# Shaping a minibinder against a Bacteroidota SRPBCC family protein

We start with a helical minibinder of 68 residues, resting against an SRPBCC family protein from Bacteroidota, possibly just one domain of it. Every structure here is computed, and every gain, loss or tie is an estimate rather than a measurement.

Target: MIAFEGPEVILGISKEDLKSEVQDLANIGKLLPEGAVKDFSSKGDKCSFKVKGGVSIHLEKDSENLHENVLIRMRTIVPTPVKFSLEVVATETENGCKCNVRSDADLNPFTRMMVEPALKSLFEEMSEGMKKRFPI

Starting design: NILSPSLRRKLEALVRRIRRALRKAGASIRSAYKDIRFFFRQFASSNDVPKRDYERIFEIGLRLLRAQ

Co-folded model of the target and the binder:
């Protein structure tokens, strides 16, 4: 179940090239505008950072059974307090691709209310970062 | 009192967030107890509270949450 979706953006990079870009988690860090998160780090298939409010998010690539338009999926790992996944999804357009970040999660209502503002803000900032990095 | 004034203000802000989330979710402290405990634990970790004091931070936060 898709719990949250970030804004859809039109990018000047092909779907195939964007897929290649996001496979390196250090490039995910480059999409984050200054001040969007703290302490971003990545190693291999894992990354971590702190969102506003001090919650640490730890993610690991989850490459099994990806739908065609899912360029990368990452799932939360310990010690992240909630279980969700983050996906970068895209479809081809004539001059690039259409892309957004989303989360598929089954969050209880209380936890959803606690984390929703931070996740929405994060996804908005990632969308802006992608637009800046891959302009038409 | 183990809480600096700055840390106490941050804890009170977290309590207000938790109270608001419980209201919006239609949840009780009892029904969300494990999740509430986890958010207090994350708060303590993020503010470099020694691990031996995590339970005390949780007890204080829970008392504030239950107040009034």
């Amino acid at each position: 179940m898709i719990a949250f979706e970030g804004p859809e953006v039109i990018l000047g990079i092909s779907k195939e090239d964007l897929k290649s870009e996001v496979q390196d988690l250090a490039n995910i860090g480059k999409l984050l505008p200054e001040g969007a998160v703290k302490d971003f780090s990545s190693k291999g298939d894992k990354c971590s950072f702190k969102v506003k409010g001090g919650v640490s998010i730890h993610l690991e690539k989850d490459s099994e059974n990806l739908h065609e338009n899912v360029l990368i999926r990452m799932r939360t790992i310990v010690p992240t307090p909630v279980k969700f996944s983050l996906e970068v999804v895209a479809t081809e357009t004539e001059n690039g691709c259409k892309c957004n970040v989303r989360s598929d999660a089954d969050l209880n209502p209380f936890t959803r209310m606690m984390v929703e503002p931070a996740l929405k803000s994060l996804f908005e900032e990632m969308s802006e970062g992608m637009k800046k990095r891959f302009p038409i | 009192n183990i809480l600096s004034p700055s840390l106490r203000r941050k804890l009170e802000a977290l309590v207000r967030r938790i109270r608001r989330a419980l209201r919006k979710a239609g949840a009780s402290i009892r029904s969300a107890y494990k999740d509430i405990r986890f958010f207090f634990r994350q708060f303590a970790s993020s503010n470099d509270v020694p691990k031996r004091d995590y339970e005390r931070i949780f007890e204080i936060g829970l008392r504030l949450l239950r107040a009034q």

The binder's first two helices close around a short target helix. I18, A21, L22, A25, A32, I36 and F39 surround target F110, with I18, A21 and F39 also reaching target M114. Binder K24 lies against target M113, and F38 against target P81. Hydrogen bonds join binder D35 to target N108, and binder R17 and S46 to the target backbone at M114 and G54, respectively.

## Design 1

With I18V, A25M, A27V and A32R, predicted affinity decreases. V18 and R32 keep their predecessors' contacts, M25 adds target M113, and loop position 27 loses its faint touch on target F110. The contacts offer no clear explanation, so we keep the starting design.

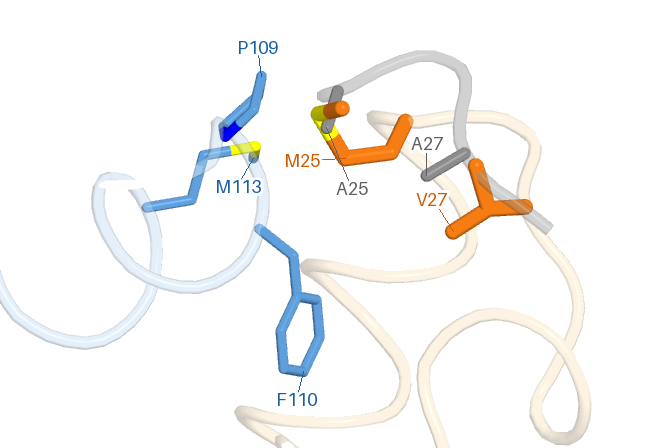
A25M and A27V near target P109, F110 and M113, with old side chains gray, new ones orange and target residues blue. Only one of the repeated predictions is pictured each time, with dashes for its possible hydrogen bonds; the discussion ignores those that don't recur across predictions.

## Design 2

A21I, F38M, F39Y and Q42Y come out far behind in the prediction. The complex cannot be placed reliably, leaving no new contacts to read. A21 was tucked against target F110, M113 and M114, so a branched isoleucine may crowd it, though any of these mutations could contribute.

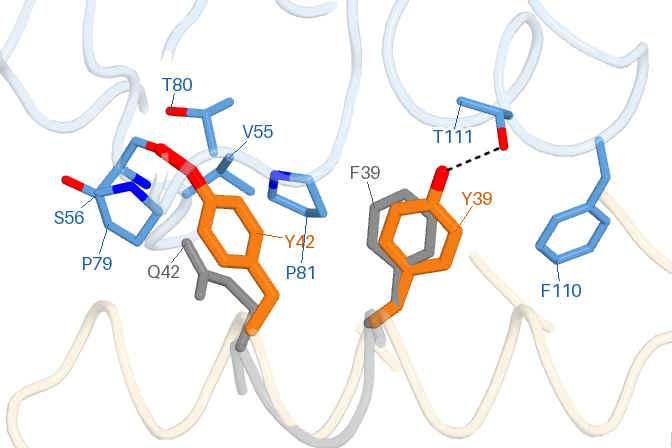
Q42Y and F39Y with target V55, S56, P81 and F110.

## Design 3

A21P and Q42Y are predicted to diminish binding sharply, and the pose is again uncertain. Proline lacks the backbone NH that a helix needs, so it may distort helix 1. Q42Y, which enlarges a residue that only grazed target V55 and S56, is also suspect, since design 2 shares it.

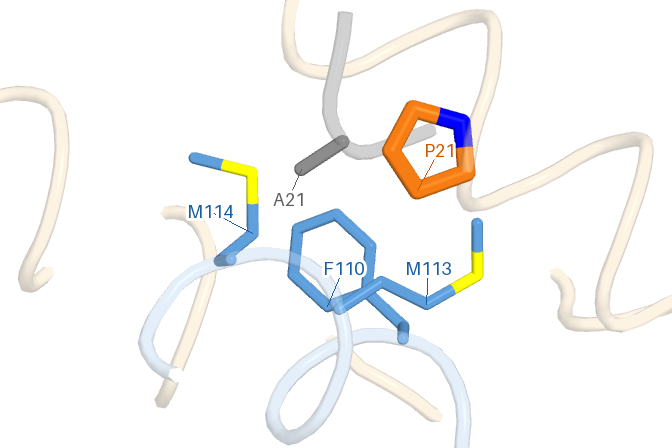
A21P beside target F110, M113 and M114.

## Design 4

Next come I18Y, L22W, A32V and Q42H, and predicted affinity decreases steeply. No trustworthy pose emerges. Binder I18, L22 and A32 all lined the pocket for target F110, and enlarging them together plausibly fills the space that ring needs.

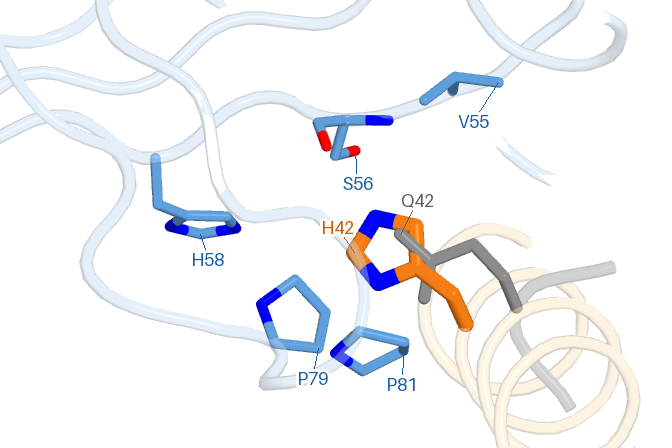
Q42H near target V55, S56 and H58.

## Design 5

The pair F38L and F39Y comes out behind in the prediction. L38 still meets target P81, while Y39 gains P81 but gives up target V115. Binder Q42 picks up a hydrogen bond to the target's S56 backbone, and R17 loses its own to M114. Tyrosine's hydroxyl may suit this greasy patch poorly, but its effect is not isolated.

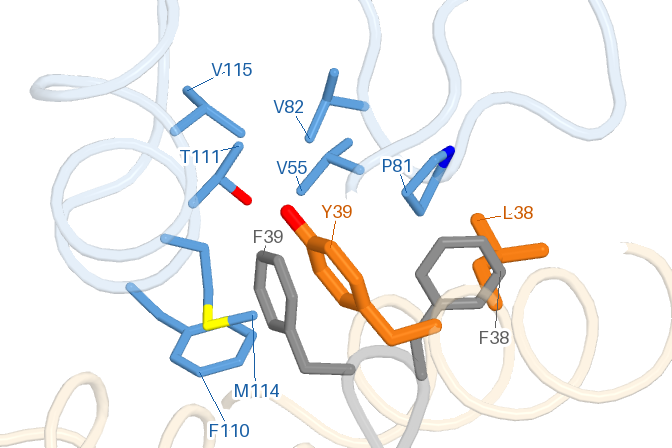
F39Y and F38L among target P81, F110, M114 and V115.

## Design 6

L7E and D48G are predicted to boost binding. Neither position, in helix 1 and a loop respectively, has a steady target contact before or after. Binder R17 now also rests against target M114, but any benefit is presumably indirect. Both mutations carry forward into the new best design so far.

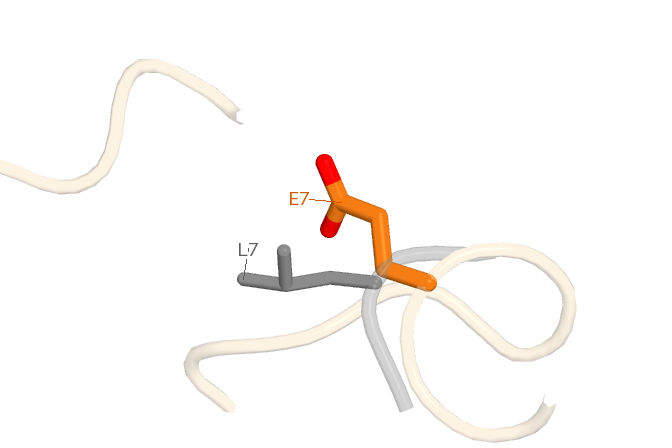
L7E, with no target residue close enough to be drawn.

## Design 7

When we add L22F and F38Y, predicted affinity decreases markedly. F22 touches target F110, as leucine did. Binder F38 by now spans target V55, P79 and P81, whereas Y38 retains only P81. That narrower contact could be the cost, as could crowding at position 22.

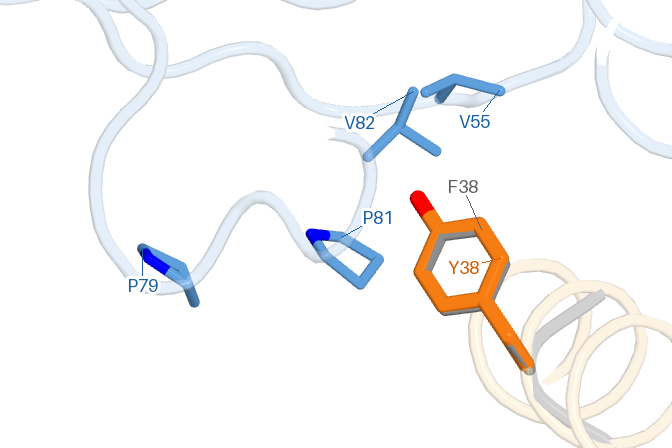
F38Y with target V55, P79, P81 and V82.

## Design 8

A21V, I36Y, F39L and S46A fall far behind in the prediction, without a dependable pose. The first three reshape the pocket around target F110, and alanine removes the hydroxyl available to bond with target G54. We cannot separate their effects.

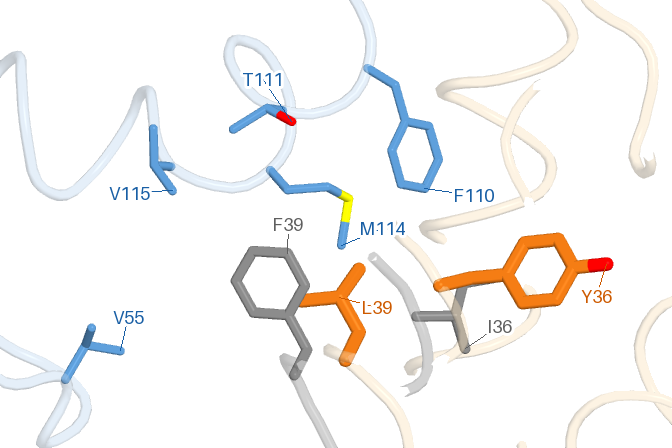
F39L and I36Y near target F110, M114 and V115.

## Design 9

For E12L and K51R, predicted affinity increases. These positions, in helices 1 and 3, make no lasting target contact in either form. Elsewhere, binder D35 gains target P81 and F38 gains target T80, while R17 stops packing against target M114. These shifts do not clearly explain the result. This becomes the best design so far.

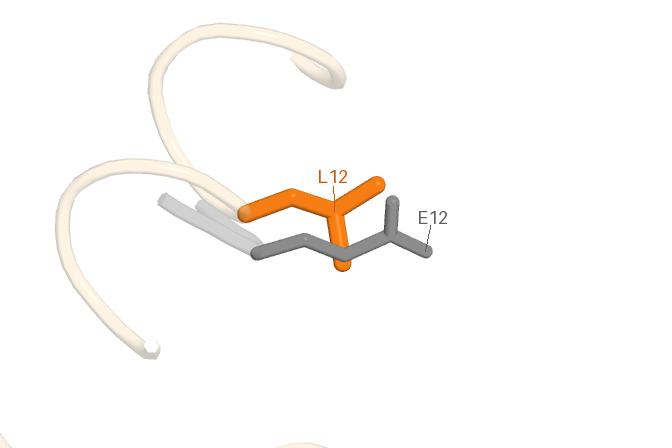
E12L, with no target residue near enough to be shown.

## Design 10

I18V, S31E, S46N and I60E leave predicted affinity about level. N46 keeps serine's hydrogen bond to the target's G54 backbone and adds one to target K50. V18 holds the same partners, and positions 31 and 60 remain off the interface. The new P81 and T80 contacts from design 9 disappear, so gains and losses may cancel. Nothing carries forward.

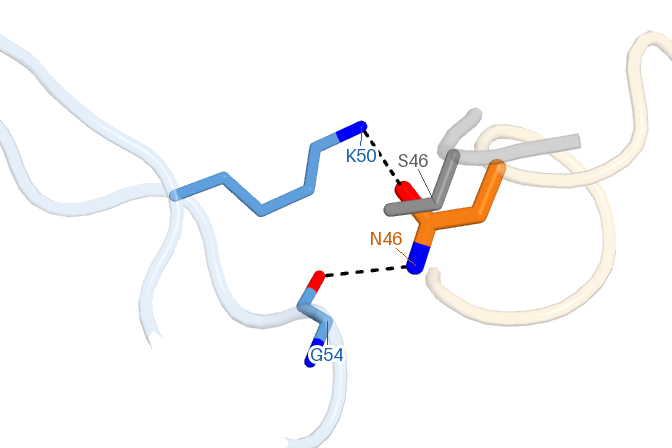
S46N beside target K50 and G54.

## Design 11

A21E and D35N are predicted to diminish binding greatly, and the model finds no convincing placement. Glutamate brings bulk and charge to a spot that faced hydrophobic target F110, M113 and M114, a likely mismatch. Asparagine could in principle preserve the bond to target N108, but we cannot tell here.

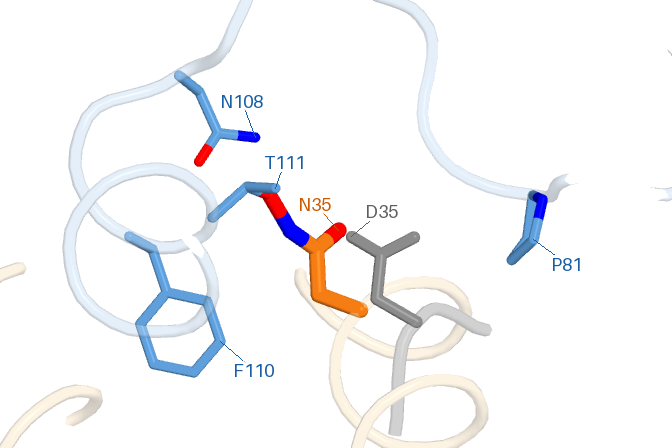
D35N near target P81, N108, F110 and T111.

## Design 12

A27G and F38W finish roughly even with the best design so far in the prediction. G27 loses a marginal touch on target F110. W38 keeps target V55, T80 and P81 and adds V82, suggesting room for a larger ring, though with no net gain. Neither mutation is kept.

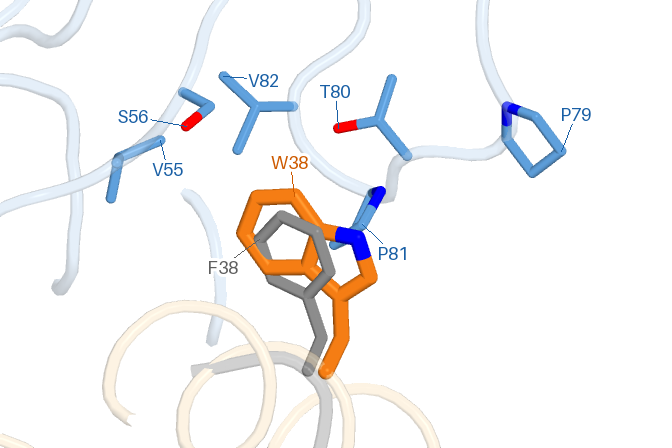
F38W against target V55, T80, P81 and V82.

## Design 13

With K24R and D35F, predicted affinity decreases substantially. R24 lies against target M113, just as lysine did. F35 touches target P81, N108 and F110, but cannot make aspartate's hydrogen bond to N108. Losing that polar pairing is the likelier cause.

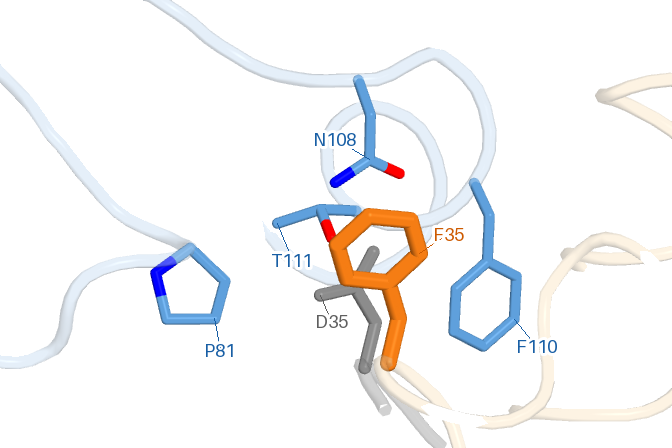
D35F among target P81, N108 and F110.

## Design 14

K24R, Y33R, S46N and V49I come out ahead in the prediction. R24 stays on target M113, and positions 33 and 49 have no steady target contact. The longer amide side chain of N46 again bonds to both target K50 and the G54 backbone. That may help, although S46N was also part of the tie in design 10. All four mutations join the best design so far.

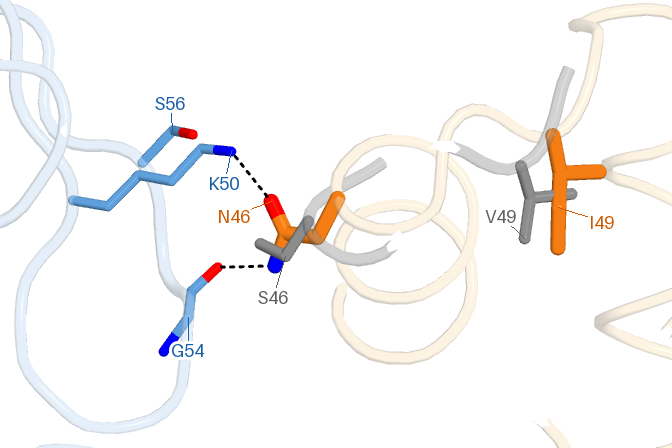
S46N and V49I near target K50, G54 and S56.

## Design 15

A21V and A27G are predicted to diminish binding. V21 keeps target F110, M113 and M114, while G27 drops its slight brush with F110. Since A27G was part of a neutral pair earlier, suspicion falls on valine, which is bulkier than alanine and less comfortable in a helix.

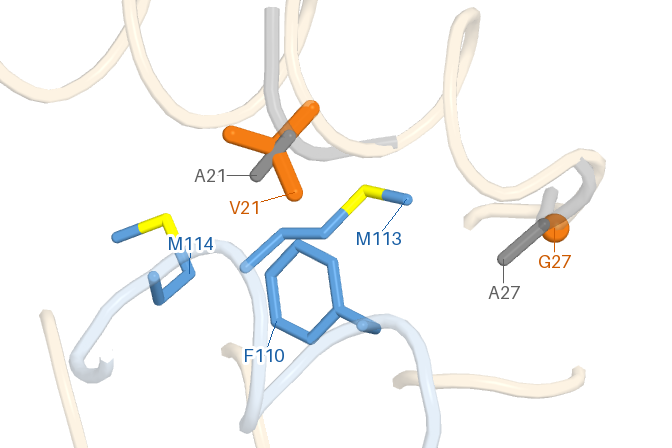
A21V and A27G near target F110, M113 and M114.

## Design 16

Predicted affinity decreases with I18V and F38K. V18 retains target F110 and M114. Binder F38 was covering target V55, P81 and V82, but K38 reaches only P81. Binder Q42 and N46 also lose hydrogen bonds to target S56 and K50, respectively. A flexible, charged chain seems a poor substitute for a ring on this hydrophobic surface.

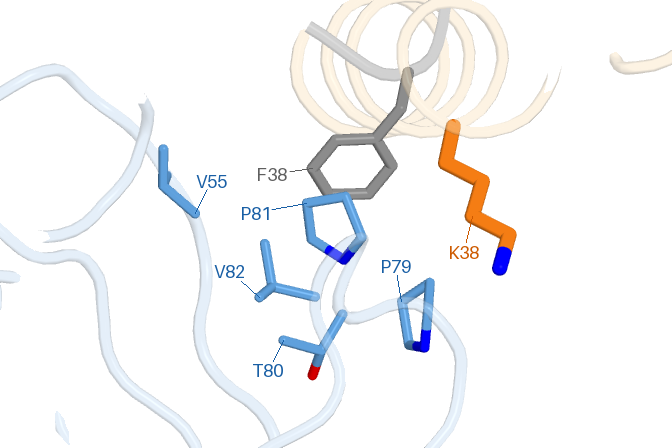
F38K with target V55, P81 and V82.

## Design 17

F38L and Q42E land well behind in the prediction. L38 holds target P81 but lets go of V55 and V82. E42 preserves glutamine's hydrogen bonds to the side chain and backbone of target S56, and adds contact with V55. The smaller residue at 38, the new charge at 42, or both may be responsible.

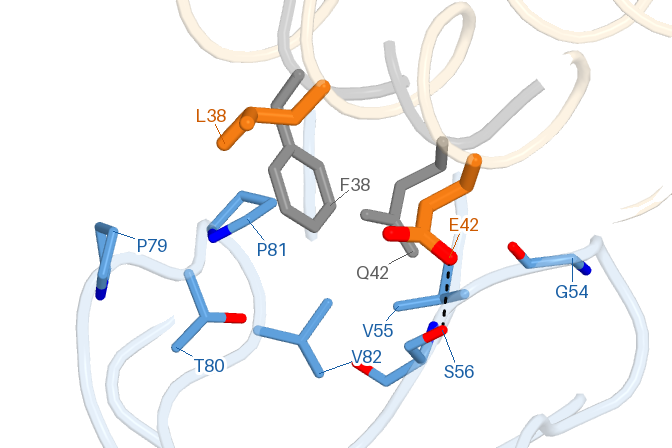
F38L and Q42E near target V55, S56, P81 and V82.

## Design 18

R17Q, A21E, L22Y and F39W are predicted to diminish binding severely, leaving the pose unresolved. All four alter residues that held target F110 or M114. Glutamine may fall short of the backbone that arginine bonded to, and the larger side chains may overfill the pocket.

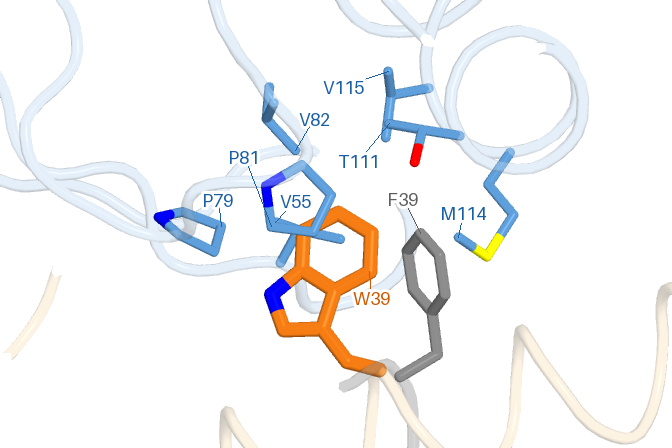
F39W near target V55, M114 and V115.

## Design 19

With D35L and I36M, predicted affinity decreases. M36 meets target F110, as isoleucine did. L35 touches target P81, N108 and F110 but forfeits the hydrogen bond to N108. As in design 13, nonpolar contact appears not to replace it.

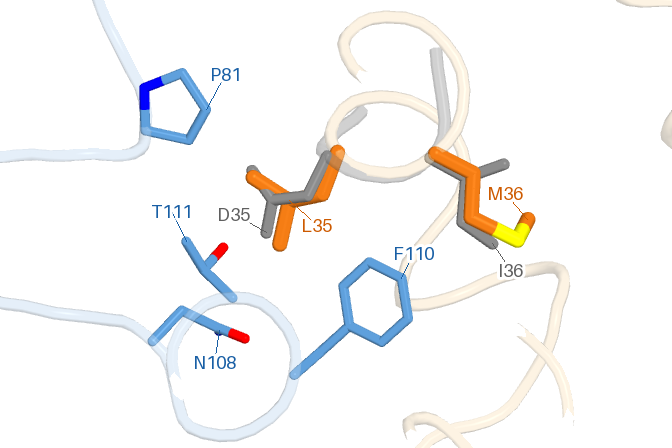
D35L and I36M beside target P81, N108 and F110.

## The best design and what the target wants

Design 14 is the best overall, with a confidently modelled interface and predicted affinity far above the start. It carries L7E, E12L, K24R, Y33R, S46N, D48G, V49I and K51R. Only R24 and N46 among these touch the target steadily, so contacts leave much of the gain unexplained.

Final design: NILSPSERRKLLALVRRIRRALRRAGASIRSARKDIRFFFRQFASNNGIPRRDYERIFEIGLRLLRAQ

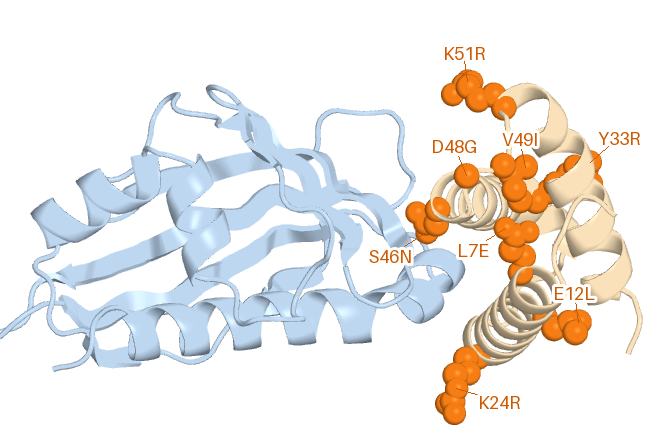
The whole final complex, with the target pale blue, the binder pale orange and side chains that differ from the start as orange spheres.

The predictions favor a hydrophobic pocket around target F110 and M114, built from binder I18, L22, I36 and F39 with small alanines at 21, 25 and 32. Beside it, they favor a nonpolar aromatic ring at binder 38, phenylalanine or perhaps tryptophan, covering target V55, P81 and V82.

Around the rim, they favor binder R17 bonding to the target's M114 backbone, D35 to target N108, Q42 to target S56, and N46 to target K50 and G54. A long lysine or arginine at 24 lies along target M113.

Mutations always came in groups, so the cautions are inferences. The predictions argue against replacing binder A21, adding bulk around target F110, putting a smaller or charged residue at binder 38, or trading the hydrogen bond of binder D35 for a greasy side chain.